# Designing a minibinder against a HEPN domain protein

The surface this binder covers is mostly helical, with hydrophobic and aromatic side chains flanked by charged residues and loops. It belongs to a HEPN domain-containing protein from Gammaproteobacteria, and the 65-residue minibinder lays two helices against it.

Target sequence: MSEYNLEFAEAMAESSALILRSDSLPDEAQRAALYTALVACEVALKYVLSEAGVSVPKTHDLSRLVNLVSNCSIEREISRGVIKRVPASCVRGIKAADEYSDATLGKLLEAEELGASKFPNEIRYGHTLTHFPASVMQRASVRLISWVKTYAPSVQA

Starting binder: MTIEELLDKFHDDFMSYVRIVVKYAEEGAPNDPEEKEFAYRFIARLFKDHLAGNRALRELLEELQ

In silico complex, binder last:
């Protein structure tokens, strides 16, 4: 079984949601929910790279993983019955939360102040999400997984 | 081995354990939503404990430098 599978990413995204439901406000719950959501994102991005035939780097750096995915291509239906191969960089534009107009996957996963690119150090950056609750990252993980389910079957380096 | 490399290994070892628990939850509770919910709550607790341990480990390693 591949280390990078969507079932595991989904389990991590679900674990993040459970953490948020069980402990609404403690700082540790927010950090743990953030951490599990970031693990879900890492696994989903590595899954895309594996499906594209790209050598998956041994890194926790989400910004690097987003860049590598962005350089891949996917097939998108641009109008009824018309499929075009386009850059996967559109992953950056996925909106994670409707109530936060600037909460796109690119901004969330590539933000240096979040510590998202350097596990396990995001404990130090738990406060960098003061503009976004951890639930925003949990929703980002869900929407990334959905995007991956849609486009990983056609992804190419 | 740097502190960052050791912390990365601690993360990777923890994730290997989590993958086993997830596999158990998926195989042990395919038709029991209450048992599946319990397994994921257990995983959520493991992550909370992991972050506390990770902080303690980092503080210890920085003191040794």
């Amino acid at each position: 079984m591949s280390e990078y599978n969507l079932e595991f990413a989904e389990a991590m995204a679900e674990s993040s949601a459970l953490i948020l439901r069980s402990d609404s406000l403690p700082d540790e719950a927010q950090r743990a929910a953030l951490y599990t959501a970031l693990v879900a994102c890492e696994v989903a991005l590595k899954y895309v790279l594996s499906e594209a035939g790209v050598s998956v780097p041994k890194t926790h750096d989400l910004s690097r993983l987003v860049n590598l995915v962005s350089n891949c291509s996917i097939e998108r239906e641009i109008s009824r019955g018309v499929i075009k191969r386009v850059p996967a960089s559109c992953v950056r534009g996925i909106k994670a939360a409707d109530e936060y107009s600037d909460a796109t996957l690119g901004k969330l996963l590539e933000a240096e102040e979040l510590g998202a690119s350097k596990f396990p150090n995001e404990i130090r950056y738990g406060h960098t999400l003061t503009h976004f609750p951890a639930s925003v990252m949990q929703r980002a993980s869900v929407r990334l997984i959905s995007w991956v389910k849609t486009y990983a079957p056609s992804v190419q380096a | 081995m740097t502190i960052e490399e050791l912390l990365d290994k601690f993360h990777d070892d923890f994730m290997s354990y989590v993958r086993i628990v997830v596999k158990y939850a998926e195989e042990g509770a395919p038709n029991d939503p209450e048992e599946k919910e319990f397994a994921y709550r257990f995983i959520a607790r493991l992550f909370k404990d992991h972050l506390a341990g990770n902080r303690a480990l980092r503080e210890l390693l920085e003191e040794l430098q």

All structures and outcomes here come from computation, and none from experiment. Each step makes one mutation in the binder and compares it with the best design so far. A mutation is carried forward only if it improves on that design.

## Along the second helix

What happens with E37L, which removes the binder's salt bridge to target R21?

Prediction: The mutation is tolerated, with no gain. Leucine only grazes target L18, and binder H50 loses its hydrogen bond to target Y35. The salt bridge appears dispensable.

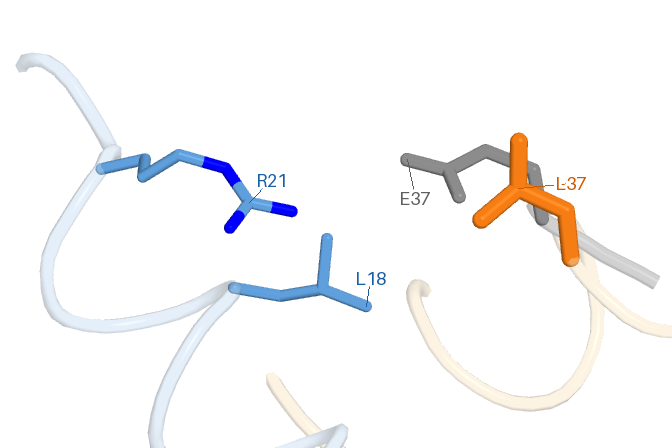
E37L beside target L18 and R21, with the old side chain gray, the new one orange and the target's residues blue. Here and below, any dashes link polar atoms that lie close in one sampled model; a bond that most other predictions lack is treated as absent in the text.

Binder L51 rests against target R31, A32, Y35 and I123. How does L51R fare?

Prediction: It is expected to hurt. The arginine cannot be placed with confidence, but a long, positive side chain probably suits neither this largely nonpolar site nor the charge of target R31.

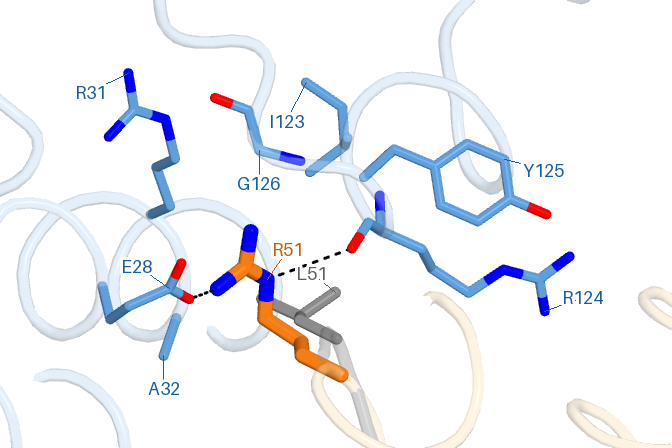
L51R with target E28, R31, A32 and I123 to G126.

Binder N54 has no consistent partner on the target. What does the nonpolar substitution N54V do?

Prediction: Binding is expected to stay about the same. The valine's placement is uncertain, and nothing suggests that hydrophobicity alone adds much here.

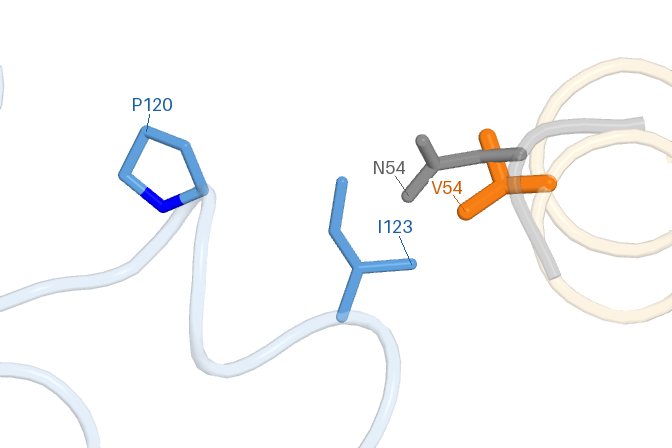
N54V near target P120 and I123.

## The first helix

Binder V22 sits against target F8 and A11. What if V22N makes it polar?

Prediction: The variant is predicted to bind worse. Its geometry is unresolved, though an amide would likely give up water without finding hydrogen-bond partners on these nonpolar side chains.

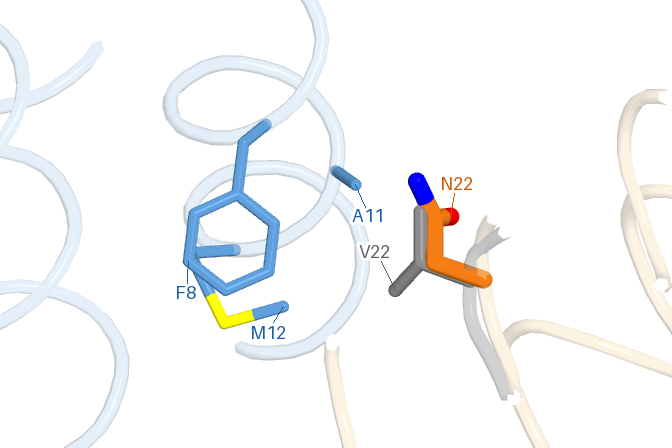
V22N with target F8, A11 and M12.

Near the binder's N-terminus, E4 just brushes target N121. What follows from E4I?

Prediction: This mutation is expected to be damaging. No reliable placement emerges for isoleucine, and so faint an original contact does little to explain the loss.

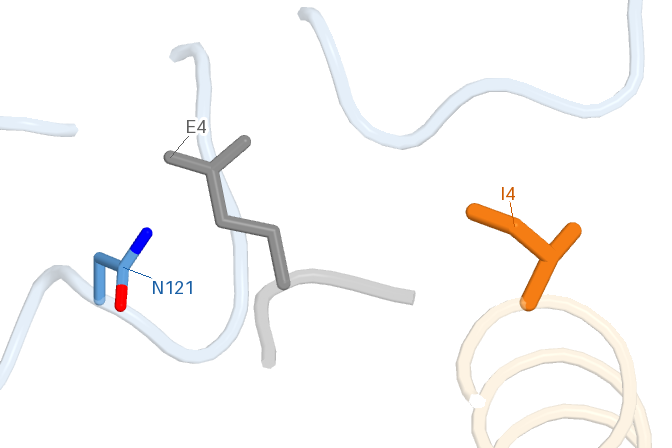
E4I near target N121, with the variant laid onto the earlier design's pose.

## Beside target A32 and Y35

L51I moves the branch point of the binder leucine that meets target R31, A32, Y35 and I123. Does that matter?

Prediction: It is expected to make no real difference. Isoleucine keeps target R31, A32 and Y35 and trades I123 for R124, while binder K48 picks up target A29. The two isomers seem to fill the space about equally well.

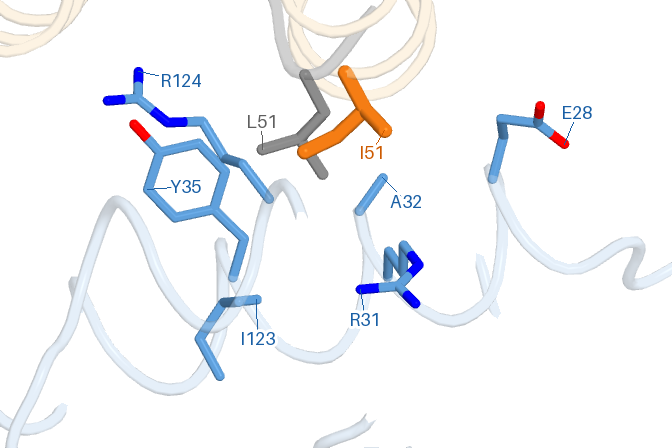
L51I among target E28, R31, A32, Y35, I123 and R124.

What about L51V, which shortens that same leucine?

Prediction: The mutation is expected to help, and it joins the best design so far. Valine still touches target R31, A32 and Y35, though not I123. Given the arginine and isoleucine results, a compact nonpolar group may let the helix settle more comfortably.

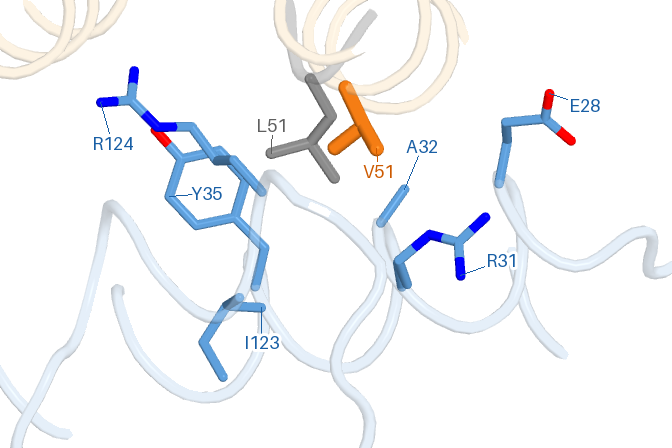
L51V among target E28, R31, A32, Y35, I123 and R124.

## Around the target's first helix

Binder Y40 lies against target A11 and E14. What does removing its ring with Y40A do?

Prediction: The design is predicted to bind worse. The alanine's position is uncertain, but a methyl group probably cannot cover the surface the ring did.

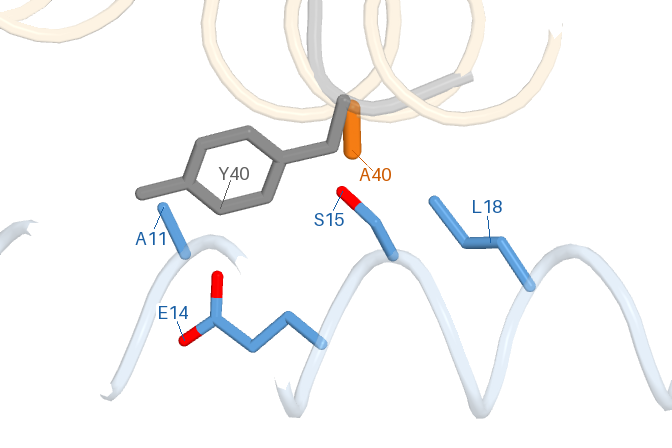
Y40A with target A11, E14, S15 and L18.

Binder M15 touches target F8 and V39. How does the shorter, branched side chain of M15I compare?

Prediction: It is predicted to be advantageous and is carried forward alongside L51V. Isoleucine has the same partners, so the contacts alone do not explain the gain. A less flexible side chain may lose less freedom on binding.

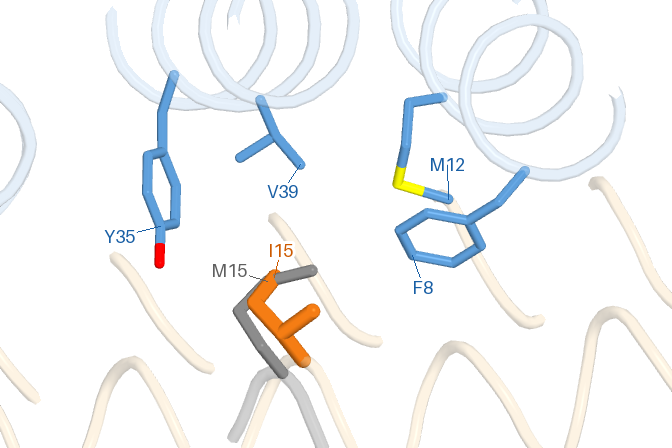
M15I with target F8, M12, Y35 and V39.

One turn along, binder V18 meets target F8 and M12. What is the effect of trimming it with V18A?

Prediction: Trimming is expected to hurt. Alanine keeps target F8 but loses M12, which probably leaves a gap. Contacts gained by binder Y40, R41 and R55, with target E14, L18 and R31 respectively, appear not to compensate.

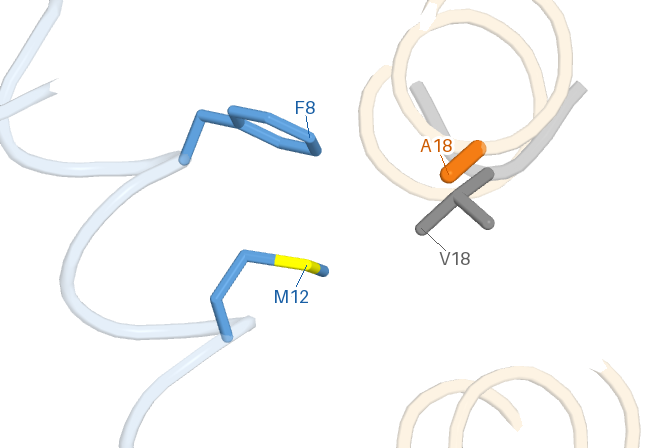
V18A beside target F8 and M12.

## The target's loops

In the best design so far, binder D12 is only in light contact with target H60. What does the longer, neutral side chain of D12Q bring?

Prediction: This variant is predicted to bind worse. Glutamine finds no lasting partner, and binder N54 loses a contact it had acquired with target R124. A short carboxylate may be better placed to pair with the histidine.

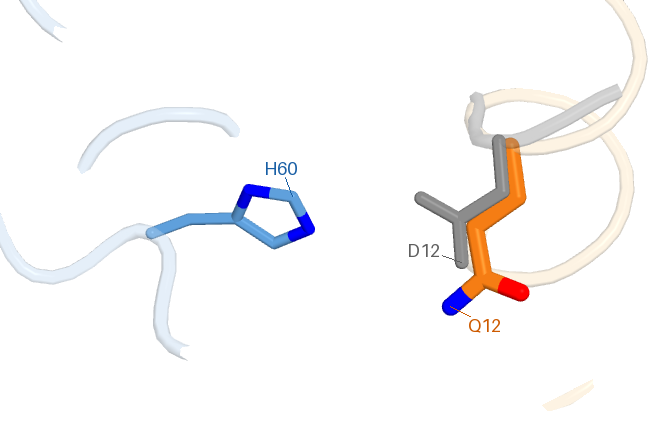
D12Q near target H60.

Binder N54 now leans on target R124. What happens with N54T?

Prediction: The design is predicted to bind far better, and N54T is kept with L51V and M15I. Threonine hydrogen-bonds to target R124 and nestles against both R124 and Y125. The similarly shaped valine brought no gain, which points to the hydroxyl, although valine was tried in an earlier design.

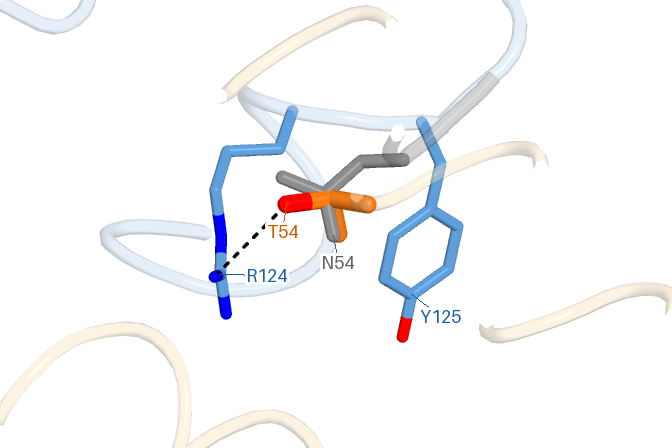
N54T with target R124 and Y125.

## Outside the contact surface

Binder S16 makes no regular contact with the target. Does S16A, which introduces a good helix former, change anything?

Prediction: The mutation is expected to be neutral. Alanine also stays clear of the target, and any benefit to the helix does not show.

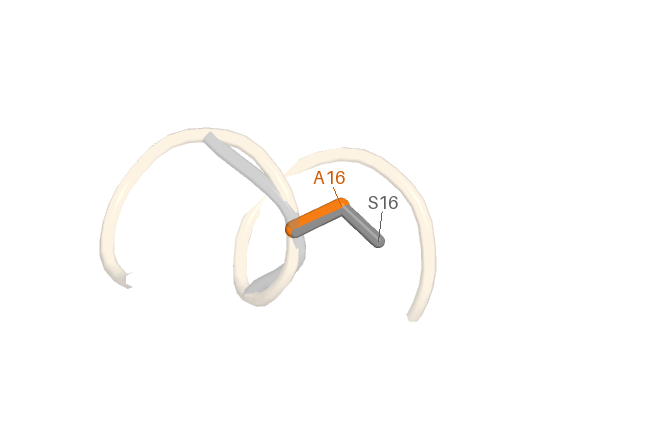
S16A, with no target residue close enough to be drawn.

Binder N31 lies in a loop, likewise without a steady partner. What does adding a charge with N31R do?

Prediction: It is predicted to be tolerated but no better. The arginine does not engage the target either and probably stays in solvent.

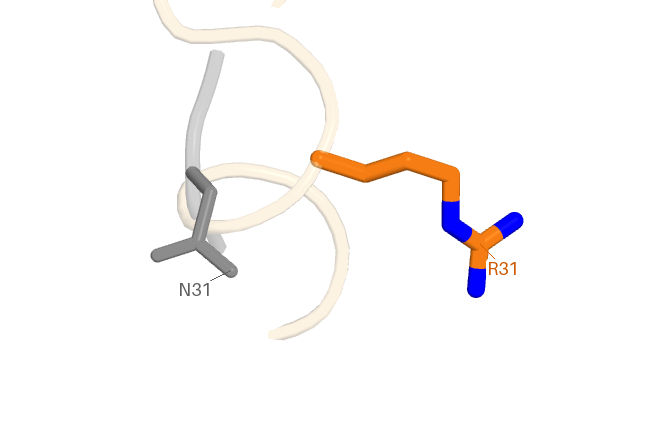
N31R, with the old binder laid onto the new pose and no target residue close enough to be drawn.

## Across the helical face and its rim

Binder F47 spans target M12, Y35 and T36. How does the design respond to F47A?

Prediction: The mutation is predicted to be damaging. Alanine only skims target I19, A32 and T36, and binder E4 loses its backbone hydrogen bond to target N121. Binder Y40 and I43 gain contacts with target S15, and binder R55 forms a salt bridge with target D27, but these seem unable to replace the ring's packing.

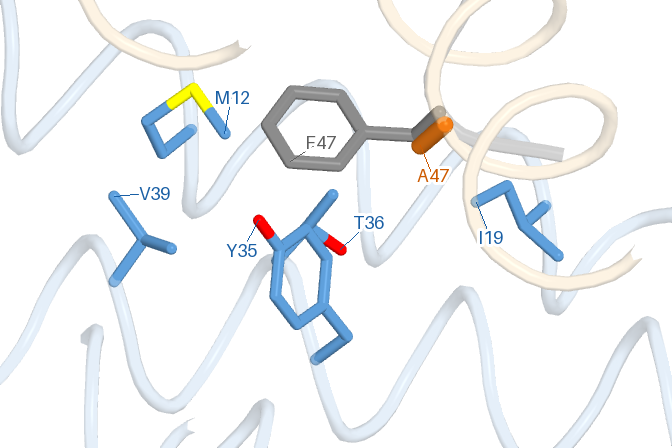
F47A with target M12, I19, Y35, T36 and V39.

Binder R55 rests on target Y125, close to the like charge of target R31. What comes of making it neutral with R55M?

Prediction: This is expected to hurt. Methionine loses target Y125 and makes only glancing contact with R31. Arginine's contact with the aromatic ring may be worth more than the repulsion costs.

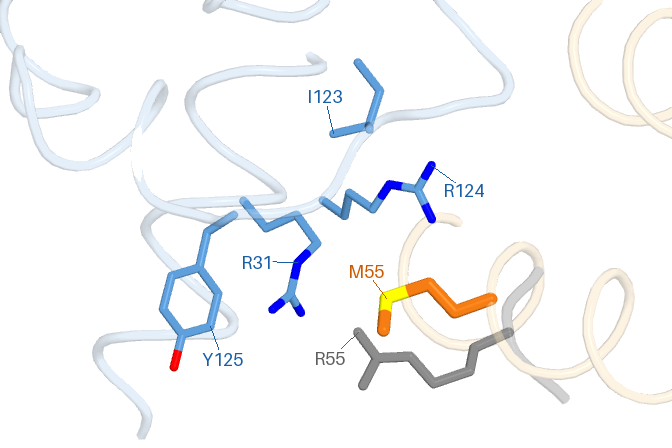
R55M with target R31, I123, R124 and Y125.

V18Y places an aromatic ring where binder V18 meets target F8 and M12. What is the result?

Prediction: The variant is predicted to bind far worse. The tyrosine has no dependable placement, and crowding is a likely cause. Since alanine also fared worse, the space seems sized for something near valine.

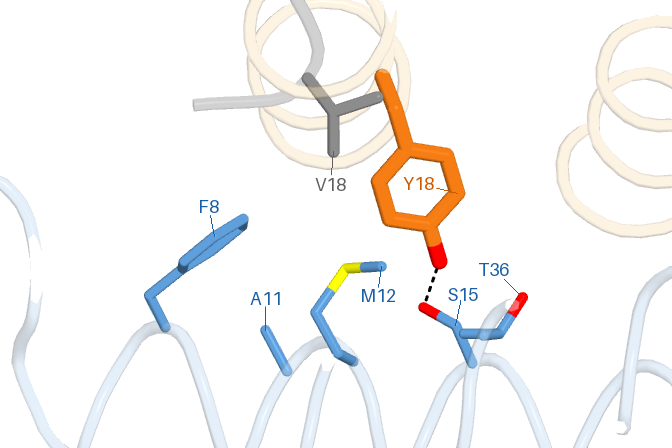
V18Y among target F8, A11, M12, S15 and T36.

Binder H50 hydrogen-bonds to target Y35 and R124 and also presses against Y35. How does H50Q compare?

Prediction: Glutamine is expected to hurt. It keeps its interactions with target Y35 but not the bond to R124, and binder V51 loses R124 too. Binder E4 gives up its backbone bond to target N121. New polar contacts from binder D8, R55 and R58 apparently fall short, suggesting that histidine's bridging role matters.

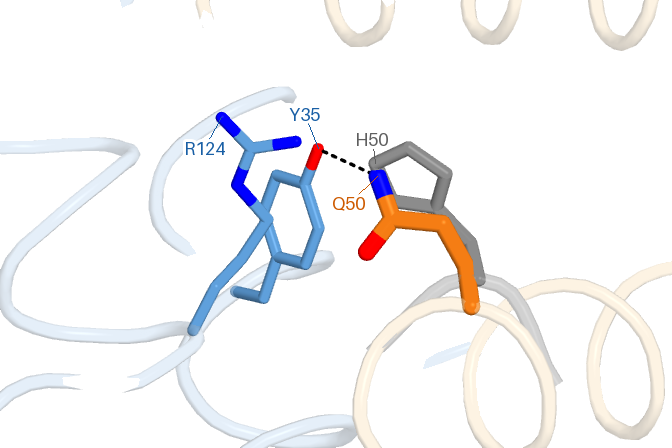
H50Q with target Y35 and R124.

Binder A25 has no stable contact with the target. What does the bulkier A25L do?

Prediction: The design is predicted to bind worse. Leucine does not engage the target either, so the contacts offer no explanation. It may disturb the binder's own packing.

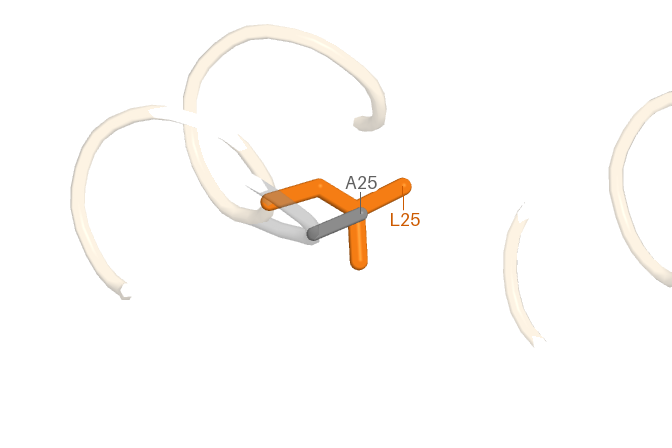
A25L, with no target residue close enough to be drawn.

## What this target wants from a binder

The best design overall carries M15I, L51V and N54T. It has a confidently modelled interface and is predicted to bind far better than the starting binder.

Final binder: MTIEELLDKFHDDFISYVRIVVKYAEEGAPNDPEEKEFAYRFIARLFKDHVAGTRALRELLEELQ

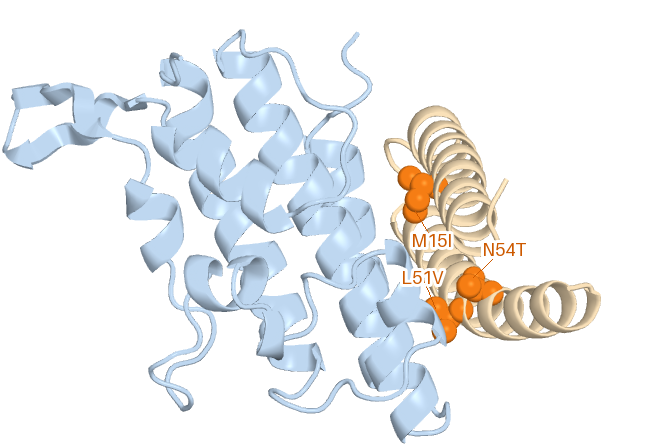
The whole final complex, with the target pale blue, the binder pale orange and the side chains that differ from the start as orange spheres.

The predictions favor closely fitted nonpolar side chains on the helical surface. Binder I15, V18 and V22 cover target F8 and its neighbors, while compact V51 fits beside target A32 and Y35. Large rings are favored at binder Y40, over target A11 and E14, and at binder F47, across target M12, Y35 and T36.

Toward the loops, the predictions favor specific polar groups. Binder T54 hydrogen-bonds to target R124, binder H50 links target Y35 and R124, and binder R55 rests on target Y125. Binder D12 bonds to target H60 in the final model. Binder H11 and R19 also form hydrogen bonds, though neither was varied.

The predictions argue against stripping the aromatic rings, making binder position 18 much smaller or larger, and putting asparagine at 22 or arginine at 51. They also disfavor the replacements tried at binder E4, D12, A25, H50 and R55, so a faint or absent contact does not guarantee that a position is free to change.